Biochemist: What are the two sequences?

Structural biologist: The target is an alpha/beta hydrolase from Xanthomonas, possibly just one domain of it: MKTLVYLAAFVPQPGRSLMELSKGDRGSQLPAHLQVDQSRGTVSIAADARGRVMANDASAVQQAELASILVDEPLQPLATPVQFTAERAGRVDRVYLRTLQDQAISSAFQTEMGVATPMRATIDLDTGHSPFLTKPDELAEAIERAAR

The starting binder is an antibody Fv: VH: DVQLQESGPSLVKPSQTLSLTCSVTGDSISGNYWSWIRKFPGNRLEYMGYVMYQGYADYNPSLKSRISITRDTSKNQYYLDLNSVTTEDTATYYCANYNGFYWGQGTLVTVSA VL: DIVLTQSPATLSVTPGNSVSLSCRASQSVSLSIHWYQQKSHESPRLLIKYATVLESGIPSRFSGSGSGTDFTLSINSVETEDFGMYFCQQSRYDPDTFGGGTKLEIK

Folding the sequences together gives this model.
């Protein structure tokens, strides 16, 4: 059996867009720092907040490096409701890796999503949004545990 | 500290447009979700809608034909316009920061002839 | 729209006693229930967010529990400052909706 592992990610809901899901995260710092480029139809995190929101547990140098590689997101896919059936979605084995210090997706909302879409397990990482950057060995161990 | 203050007329005649202003201090309205909520006599609360970045707004379907929520980031203010009011629109109107769960003090608007 | 039914509508209690206030949703809202207190002539004050998370600065005698459709706000050892209206709000489905409120009053 293959396992779908969520790392600090939105869990799609039938008939809801990513924008609708993200509005539900009332504790996120992302909405305060979003910027839109109308000419490109994209959204990004303001440069002066980008590293902090995405890696608040990282050093200033690591935050700057992460901020330099992040890309803008197209607006239209964020507003489009996803379509799938609860029957097909309910057959997948799911584990959520929860990032407890996360400012991009709050830990309270990560918990809410795991109640709304039941998870076989939830594994906690005491990191911000980017454990691959700040605690890569702990992340690797958590992924191995999730794989069974 | 974020503070929100509602302002506008306390009395509006039926069929007119109710127009309110929310003045925000301690945070910029350019980000986040900025909402209007009203409380009717009898303590029923209704979420009216919000405005967010670039002026994108979304509204309670029950009000969609007559509501507009807009903003002016240079004044750090956002606005409610509710068209074609009736006495049933008499309520205390609150502005609110959706993300921080903060509410203004509220302003009572009475709709009567 | 998601209907939130709060019960009882009025709850009379002697200070020092404990109470539980109910909020029931017409369909599952997961943990996306938030509890507010509103005293006369004041704005609502957040007590509990996401069903169980106590807001900073709120006394520990307040607690929340539940998930899905049935939610409870508990007040252990009610104090005189606790009397007023209590509302639940769901934020999982647009539009957000509120319960009809429970009035907590002195017995």
């Amino acid at each position: 059996m293959k396992t779908l592992v969520y790392l600090a990610a939105f869990v799609p809901q039938p008939g809801r867009s990513l924008m609708e899901l993200s509005k539900g995260d009332r504790g996120s710092q992302l909405p305060a720092h979003l910027q839109v480029d109308q000419s490109r139809g994209t959204v990004s995190i303001a440069a002066d907040a980008r590293g902090r929101v995405m890696a608040n547990d990282a050093s200033a140098v690591q935050q700057a490096e992460l901020a330099s590689i992040l890309v803008d997101e197209p607006l239209q896919p964020l507003a489009t409701p996803v379509q799938f059936t609860a029957e097909r979605a309910g057959r997948v084995d799911r584990v959520y890796l929860r990032t407890l210090q996360d400012q991009a997706i709050s830990s309270a909302f990560q918990t809410e999503m795991g109640v709304a879409t039941p998870m076989r397990a939830t594994i906690d990482l005491d990191t911000g949004h980017s454990p691959f950057l700040t605690k890569p060995d702990e992340l690797a161990e958590a992924i191995e545990r999730a794989a069974r | 500290d974020v503070q929100l203050q509602e302002s506008g007329p306390s009395l509006v005649k039926p069929s007119q447009t109710l127009s309110l202003t929310c003045s925000v201090t301690g945070d910029s309205i350019s980000g986040n979700y900025w909402s209007w909520i009203r409380k009717f006599p009898g303590n029923r609360l209704e979420y009216m809608g919000y405005v967010m970045y670039q002026g994108y707004a979304d509204y309670n379907p029950s009000l969609k034909s007559r509501i507009s929520i807009t903003r002016d980031t240079s004044k750090n203010q956002y606005y409610l316009d509710l068209n074609s009011v009736t006495t049933e629109d008499t309520a205390t109107y609150y502005c609110a920061n959706y993300n921080g769960f903060y509410w203004g003090q509220g302003t009572l608007v009475t709709v009567s002839a | 729209d998601i209907v939130l039914t709060q019960s009882p509508a009025t709850l009379s209690v002697t200070p020092g006693n404990s109470v539980s206030l109910s909020c029931r949703a017409s369909q599952s809202v997961s943990l996306s229930i938030h509890w507010y207190q509103q005293k006369s002539h004041e704005s609502p004050r957040l007590l509990i967010k996401y069903a169980t998370v106590l807001e900073s600065g709120i006394p520990s005698r307040f607690s929340g529990s539940g998930s899905g459709t049935d939610f409870t706000l508990s007040i252990n050892s009610v104090e005189t400052e606790d009397f007023g209206m209590y509302f639940c709000q769901q934020s999982r489905y647009d539009p957000d909706t509120f319960g009809g409120g429970t009035k907590l009053e002195i017995k």

Numbering runs sequentially along each chain, following no antibody scheme. The structures and binding effects are all model predictions, and experiments could show something different.

Biochemist: Where does the antibody sit?

Structural biologist: Across the target's helical stretches around Lys23, Pro31 and Glu112, the loop carrying Arg26, and the strand residues Leu34 and Val36. The heavy chain covers Pro31 and the strand, the light chain covers Glu112, and both reach Lys23 and Arg26.

Biochemist: What does heavy-chain G100M do, in CDR-H3?

Structural biologist: Computed binding goes down sharply. Gly100 has no lasting target contact, and the mutant cannot be placed reliably. The loop may need glycine's small size or flexibility. The starting design remains the baseline.

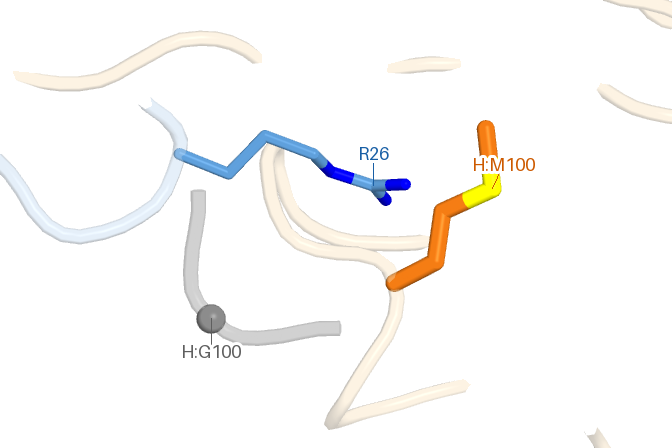
Heavy-chain G100M, overlaid on the earlier design's pose near target Arg26, with the old side chain gray, the new one orange and target residues blue. Each close-up shows one of several predicted models, with close polar atoms joined by dashes; some don't hold up in repeat predictions, and the text doesn't count them.

Biochemist: And heavy-chain M52F, in CDR-H2?

Structural biologist: That is expected to help. Met52 only grazes the target's Met19, whereas Phe52 rests against its Pro31 and Leu34. A rigid ring plausibly suits that nonpolar patch. Light-chain Tyr50 also gains contact with the target's Glu112. This mutant becomes the baseline.

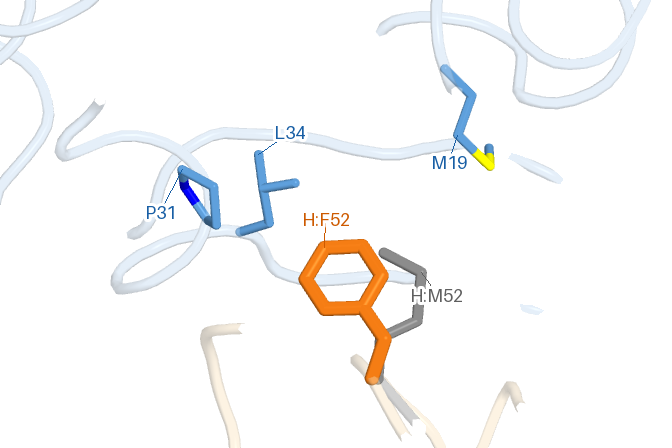
Heavy-chain M52F with target Met19, Pro31 and Leu34.

Biochemist: How about heavy-chain G31S, in CDR-H1?

Structural biologist: Computed binding goes down. Gly31 skims the target's Pro31 and Ala32. Serine lies against Ala32 and hydrogen-bonds to its backbone, but heavy-chain Asn32 loses its own side-chain bond to that backbone while gaining contact with Pro31. The new bond may simply displace an existing one.

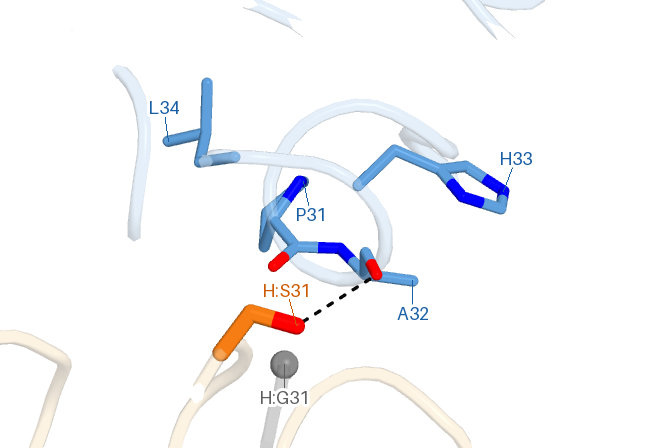
Heavy-chain G31S with target Pro31, Ala32, His33 and Leu34.

Biochemist: What happens with heavy-chain Y33F, in the same loop?

Structural biologist: It is expected to hurt. Either ring sits against the target's Lys23 and Pro31. Light-chain Asp94 comes near the target's like-charged Glu20, but the contacts do not clearly explain why removing the hydroxyl matters.

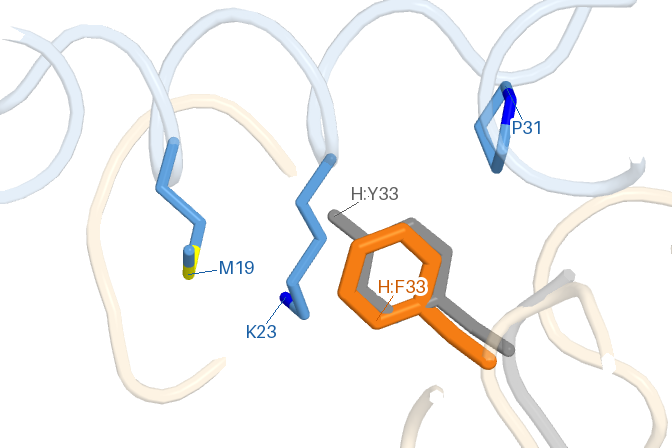
Heavy-chain Y33F with target Met19, Lys23 and Pro31.

Biochemist: And heavy-chain F52Y together with heavy-chain Y98T, in CDR-H3?

Structural biologist: The pair lowers computed binding. Tyr52 leaves the target's Pro31 and Leu34 for Met19. Tyr98 lies against the target's Lys23 and Arg26 and hydrogen-bonds to both. Threonine retains contact with Lys23 and the main-chain bond to Arg26, but loses the rest. Heavy-chain Tyr33 gains bonds to the target's Met19 and Ser22, while heavy-chain Phe101 leaves Arg26. Neither substitution can be blamed alone.

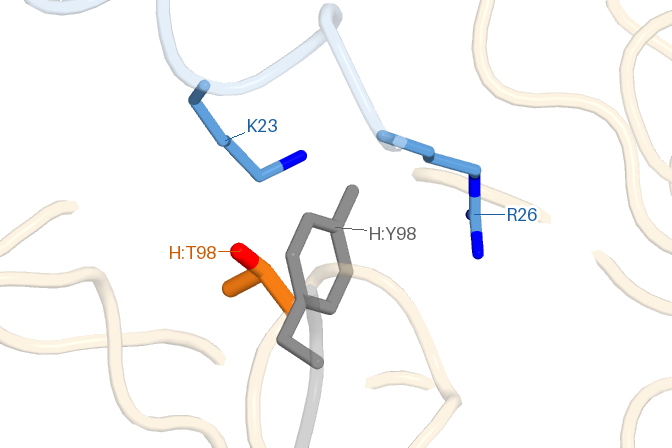
Heavy-chain Y98T with target Lys23 and Arg26.

Biochemist: What about heavy-chain Y98N by itself?

Structural biologist: Computed binding drops. Asparagine only brushes the target's Lys23 and Arg26, without tyrosine's hydrogen bonds, although light-chain Tyr50 now leans on Arg26. A small amide probably cannot replace a broad ring against these long side chains.

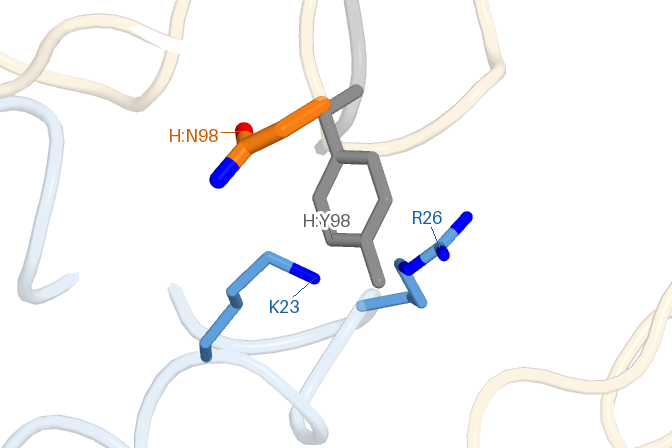
Heavy-chain Y98N with target Lys23 and Arg26.

Biochemist: And heavy-chain Y98Q?

Structural biologist: This substitution is expected to hurt too. Glutamine makes only glancing contact with the target's Arg26. Light-chain Asp96 switches its salt bridge from Lys23 to Arg26, and light-chain Gln89 loses its bond to Arg26. Tyrosine may help arrange both basic residues for their other partners.

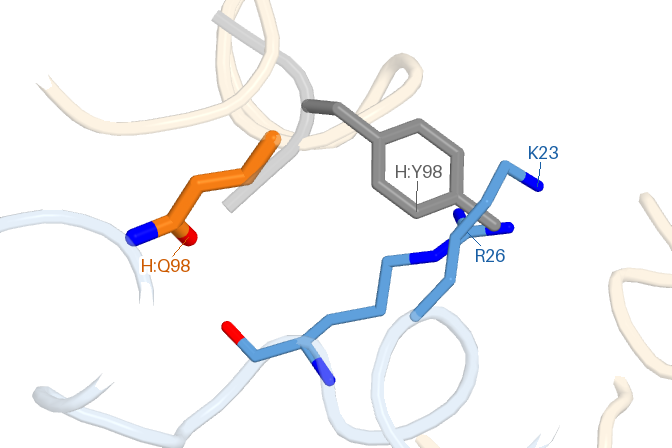
Heavy-chain Y98Q with target Lys23 and Arg26.

Biochemist: How does heavy-chain G31Y fare?

Structural biologist: Down goes computed binding. Tyrosine covers the target's Ala32, His33 and Leu34, far more than glycine does, but heavy-chain Phe52 loses Leu34. As with serine, heavy-chain Asn32 gains contact with Pro31, suggesting that a side chain here shifts its neighbors unfavorably.

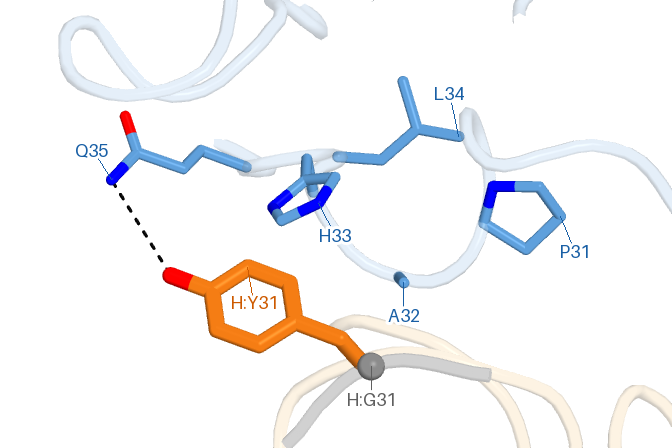
Heavy-chain G31Y with target Pro31, Ala32, His33, Leu34 and Gln35.

Biochemist: What about light-chain L31R with light-chain S91A?

Structural biologist: Together they are expected to hurt badly. In the baseline, Leu31 of CDR-L1 nestles against the target's Thr111, Glu112 and Val115, and Ser91 of CDR-L3 lightly touches its Gly24 and Arg26. The mutant has no dependable pose. Arginine may fit leucine's spot poorly, but the two effects cannot be separated.

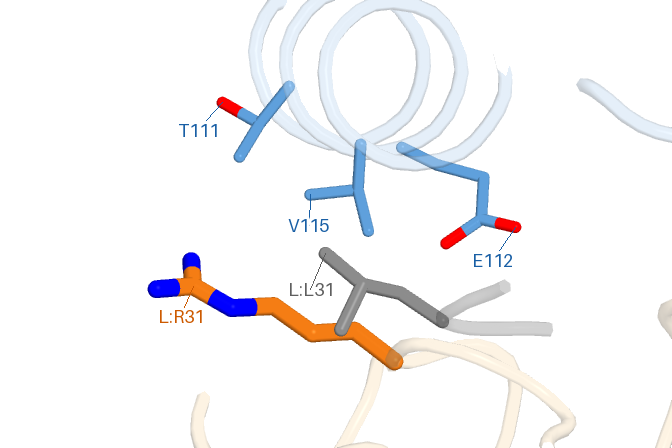
Light-chain L31R with target Thr111, Glu112 and Val115.

Biochemist: And light-chain R92G, in CDR-L3?

Structural biologist: Computed binding falls steeply. Arg92 forms a salt bridge with the target's Glu112, hydrogen-bonds to Gln13, and bonds through its main chain to Arg16, whose like charge is close by. The mutant's placement is uncertain, but glycine has no side chain to span that region.

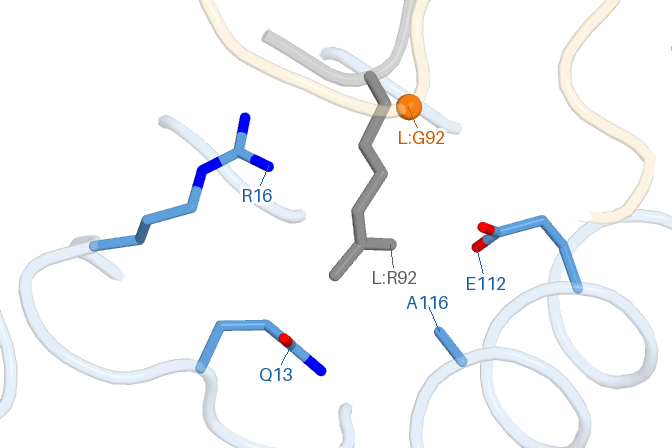
Light-chain R92G with target Gln13, Arg16, Glu112 and Ala116.

Biochemist: What does light-chain L31Y do?

Structural biologist: It is expected to hurt a great deal, and leaves no trustworthy pose. Leucine's place against the target's Thr111, Glu112 and Val115 may be too tight for a larger residue, which would also fit the arginine mutant.

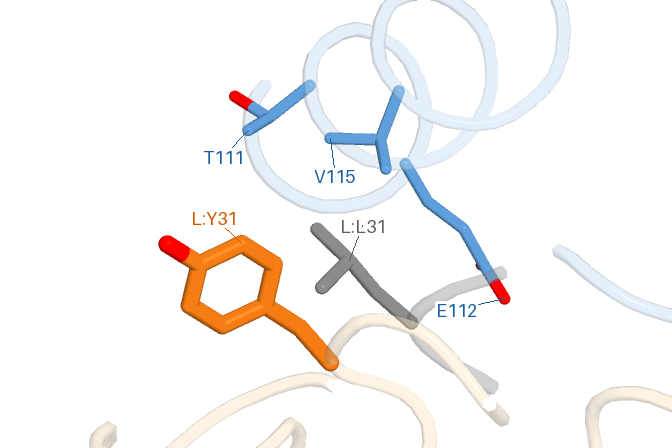
Light-chain L31Y with target Thr111, Glu112 and Val115.

Biochemist: How about heavy-chain F101W with light-chain Y93S, both in third CDRs?

Structural biologist: Computed binding goes down. Phe101 presses against the target's Arg26, which tryptophan hardly reaches, and Ser93 loses tyrosine's faint contact with the target's Arg16. Heavy-chain Asn99 picks up Arg26, but light-chain Asp96 loses its salt bridge to Lys23. That rearrangement may be the cost, whichever substitution causes it.

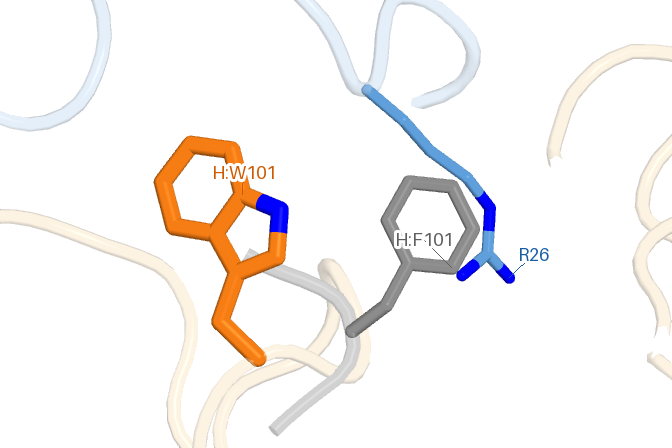
Heavy-chain F101W with target Arg26.

Biochemist: And heavy-chain Y33W with heavy-chain F52E?

Structural biologist: A large loss in computed binding follows. Both original rings touch the target's Pro31, with Tyr33 also on Lys23 and Phe52 on Leu34. Tryptophan may crowd the site, or glutamate may bring charge to a nonpolar patch. With both changed and no reliable pose, the cause stays open.

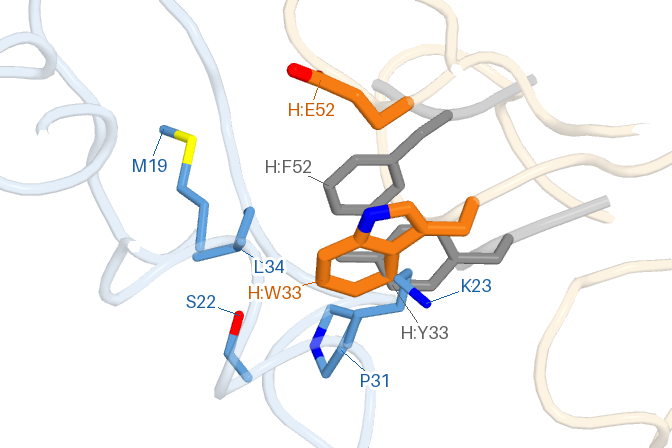
Heavy-chain Y33W and F52E with target Met19, Ser22, Lys23, Pro31 and Leu34.

Biochemist: What happens with light-chain R92N?

Structural biologist: It is expected to hurt severely, and the complex cannot be modelled with confidence. Asparagine can hydrogen-bond, but is probably too short to reach both Gln13 and Glu112 on the target as arginine does.

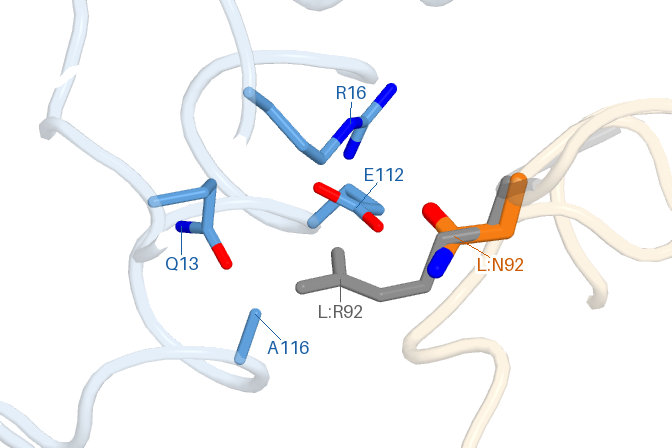
Light-chain R92N, overlaid on the earlier design's pose, with target Gln13, Arg16, Glu112 and Ala116.

Biochemist: And heavy-chain Y53I, in CDR-H2, with light-chain R92Y?

Structural biologist: Computed binding goes up. Ile53 keeps tyrosine's contact with the target's Val36 and adds Leu34, which heavy-chain Phe52 gives up. Tyr92 preserves the bonds to the target's Gln13 and Arg16, removes the like-charge pairing, and trades the salt bridge for packing against Glu112 and Ala116. Heavy-chain Tyr56 also meets the target's Met19, and light-chain Asp94 meets Glu20 despite their shared charge. Reach may matter more than charge at light-chain 92, though neither substitution earns the credit alone. This mutant becomes the baseline.

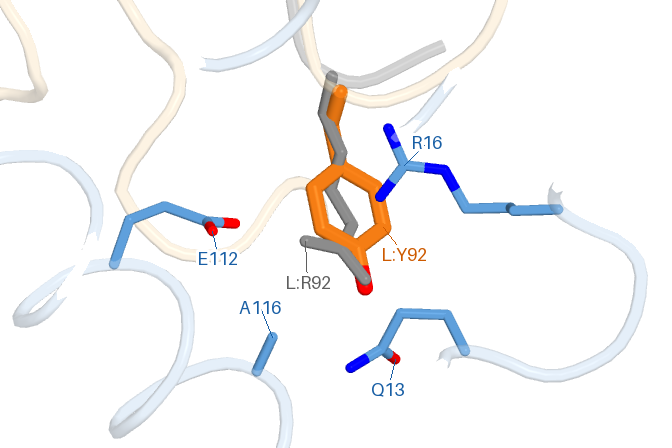
Light-chain R92Y with target Gln13, Arg16, Glu112 and Ala116.

Biochemist: Which design comes out best overall?

Structural biologist: That one, carrying heavy-chain M52F and Y53I and light-chain R92Y. Its computed binding is far above the start's, with moderate confidence in the interface. Its sequence is: VH: DVQLQESGPSLVKPSQTLSLTCSVTGDSISGNYWSWIRKFPGNRLEYMGYVFIQGYADYNPSLKSRISITRDTSKNQYYLDLNSVTTEDTATYYCANYNGFYWGQGTLVTVSA VL: DIVLTQSPATLSVTPGNSVSLSCRASQSVSLSIHWYQQKSHESPRLLIKYATVLESGIPSRFSGSGSGTDFTLSINSVETEDFGMYFCQQSYYDPDTFGGGTKLEIK

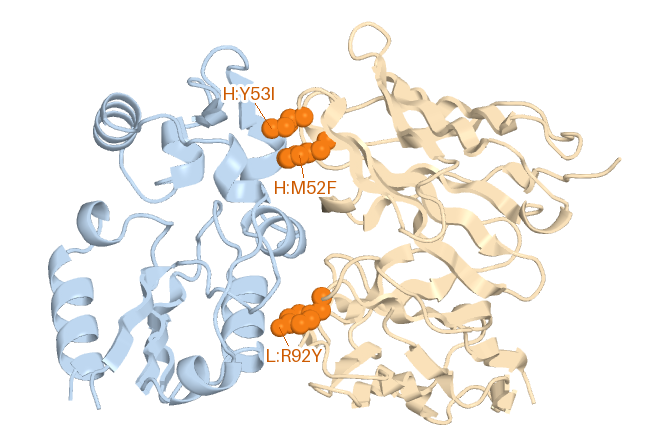
The whole final complex, with the target pale blue, the binder pale orange and side chains that differ from the start as orange spheres.

Biochemist: So what does this target want from a binder?

Structural biologist: The predictions favor nonpolar side chains over its Pro31, Leu34 and Val36: phenylalanine at heavy-chain 52 and, at least alongside light-chain Tyr92, isoleucine at heavy-chain 53. Its Lys23 and Arg26 suit the rings of heavy-chain Tyr33, Tyr98 and Phe101, with light-chain Asp94 and Asp96 pairing with Lys23. Around its Glu112, they favor leucine at light-chain 31 and a long hydrogen-bonding side chain at light-chain 92.

They argue against replacing the glycines at heavy-chain 31 and 100, removing the hydroxyl of heavy-chain Tyr33, swapping heavy-chain Tyr98 for smaller polar residues, enlarging light-chain Leu31, or shortening light-chain 92. An added contact is a poor bargain when it disturbs those already there.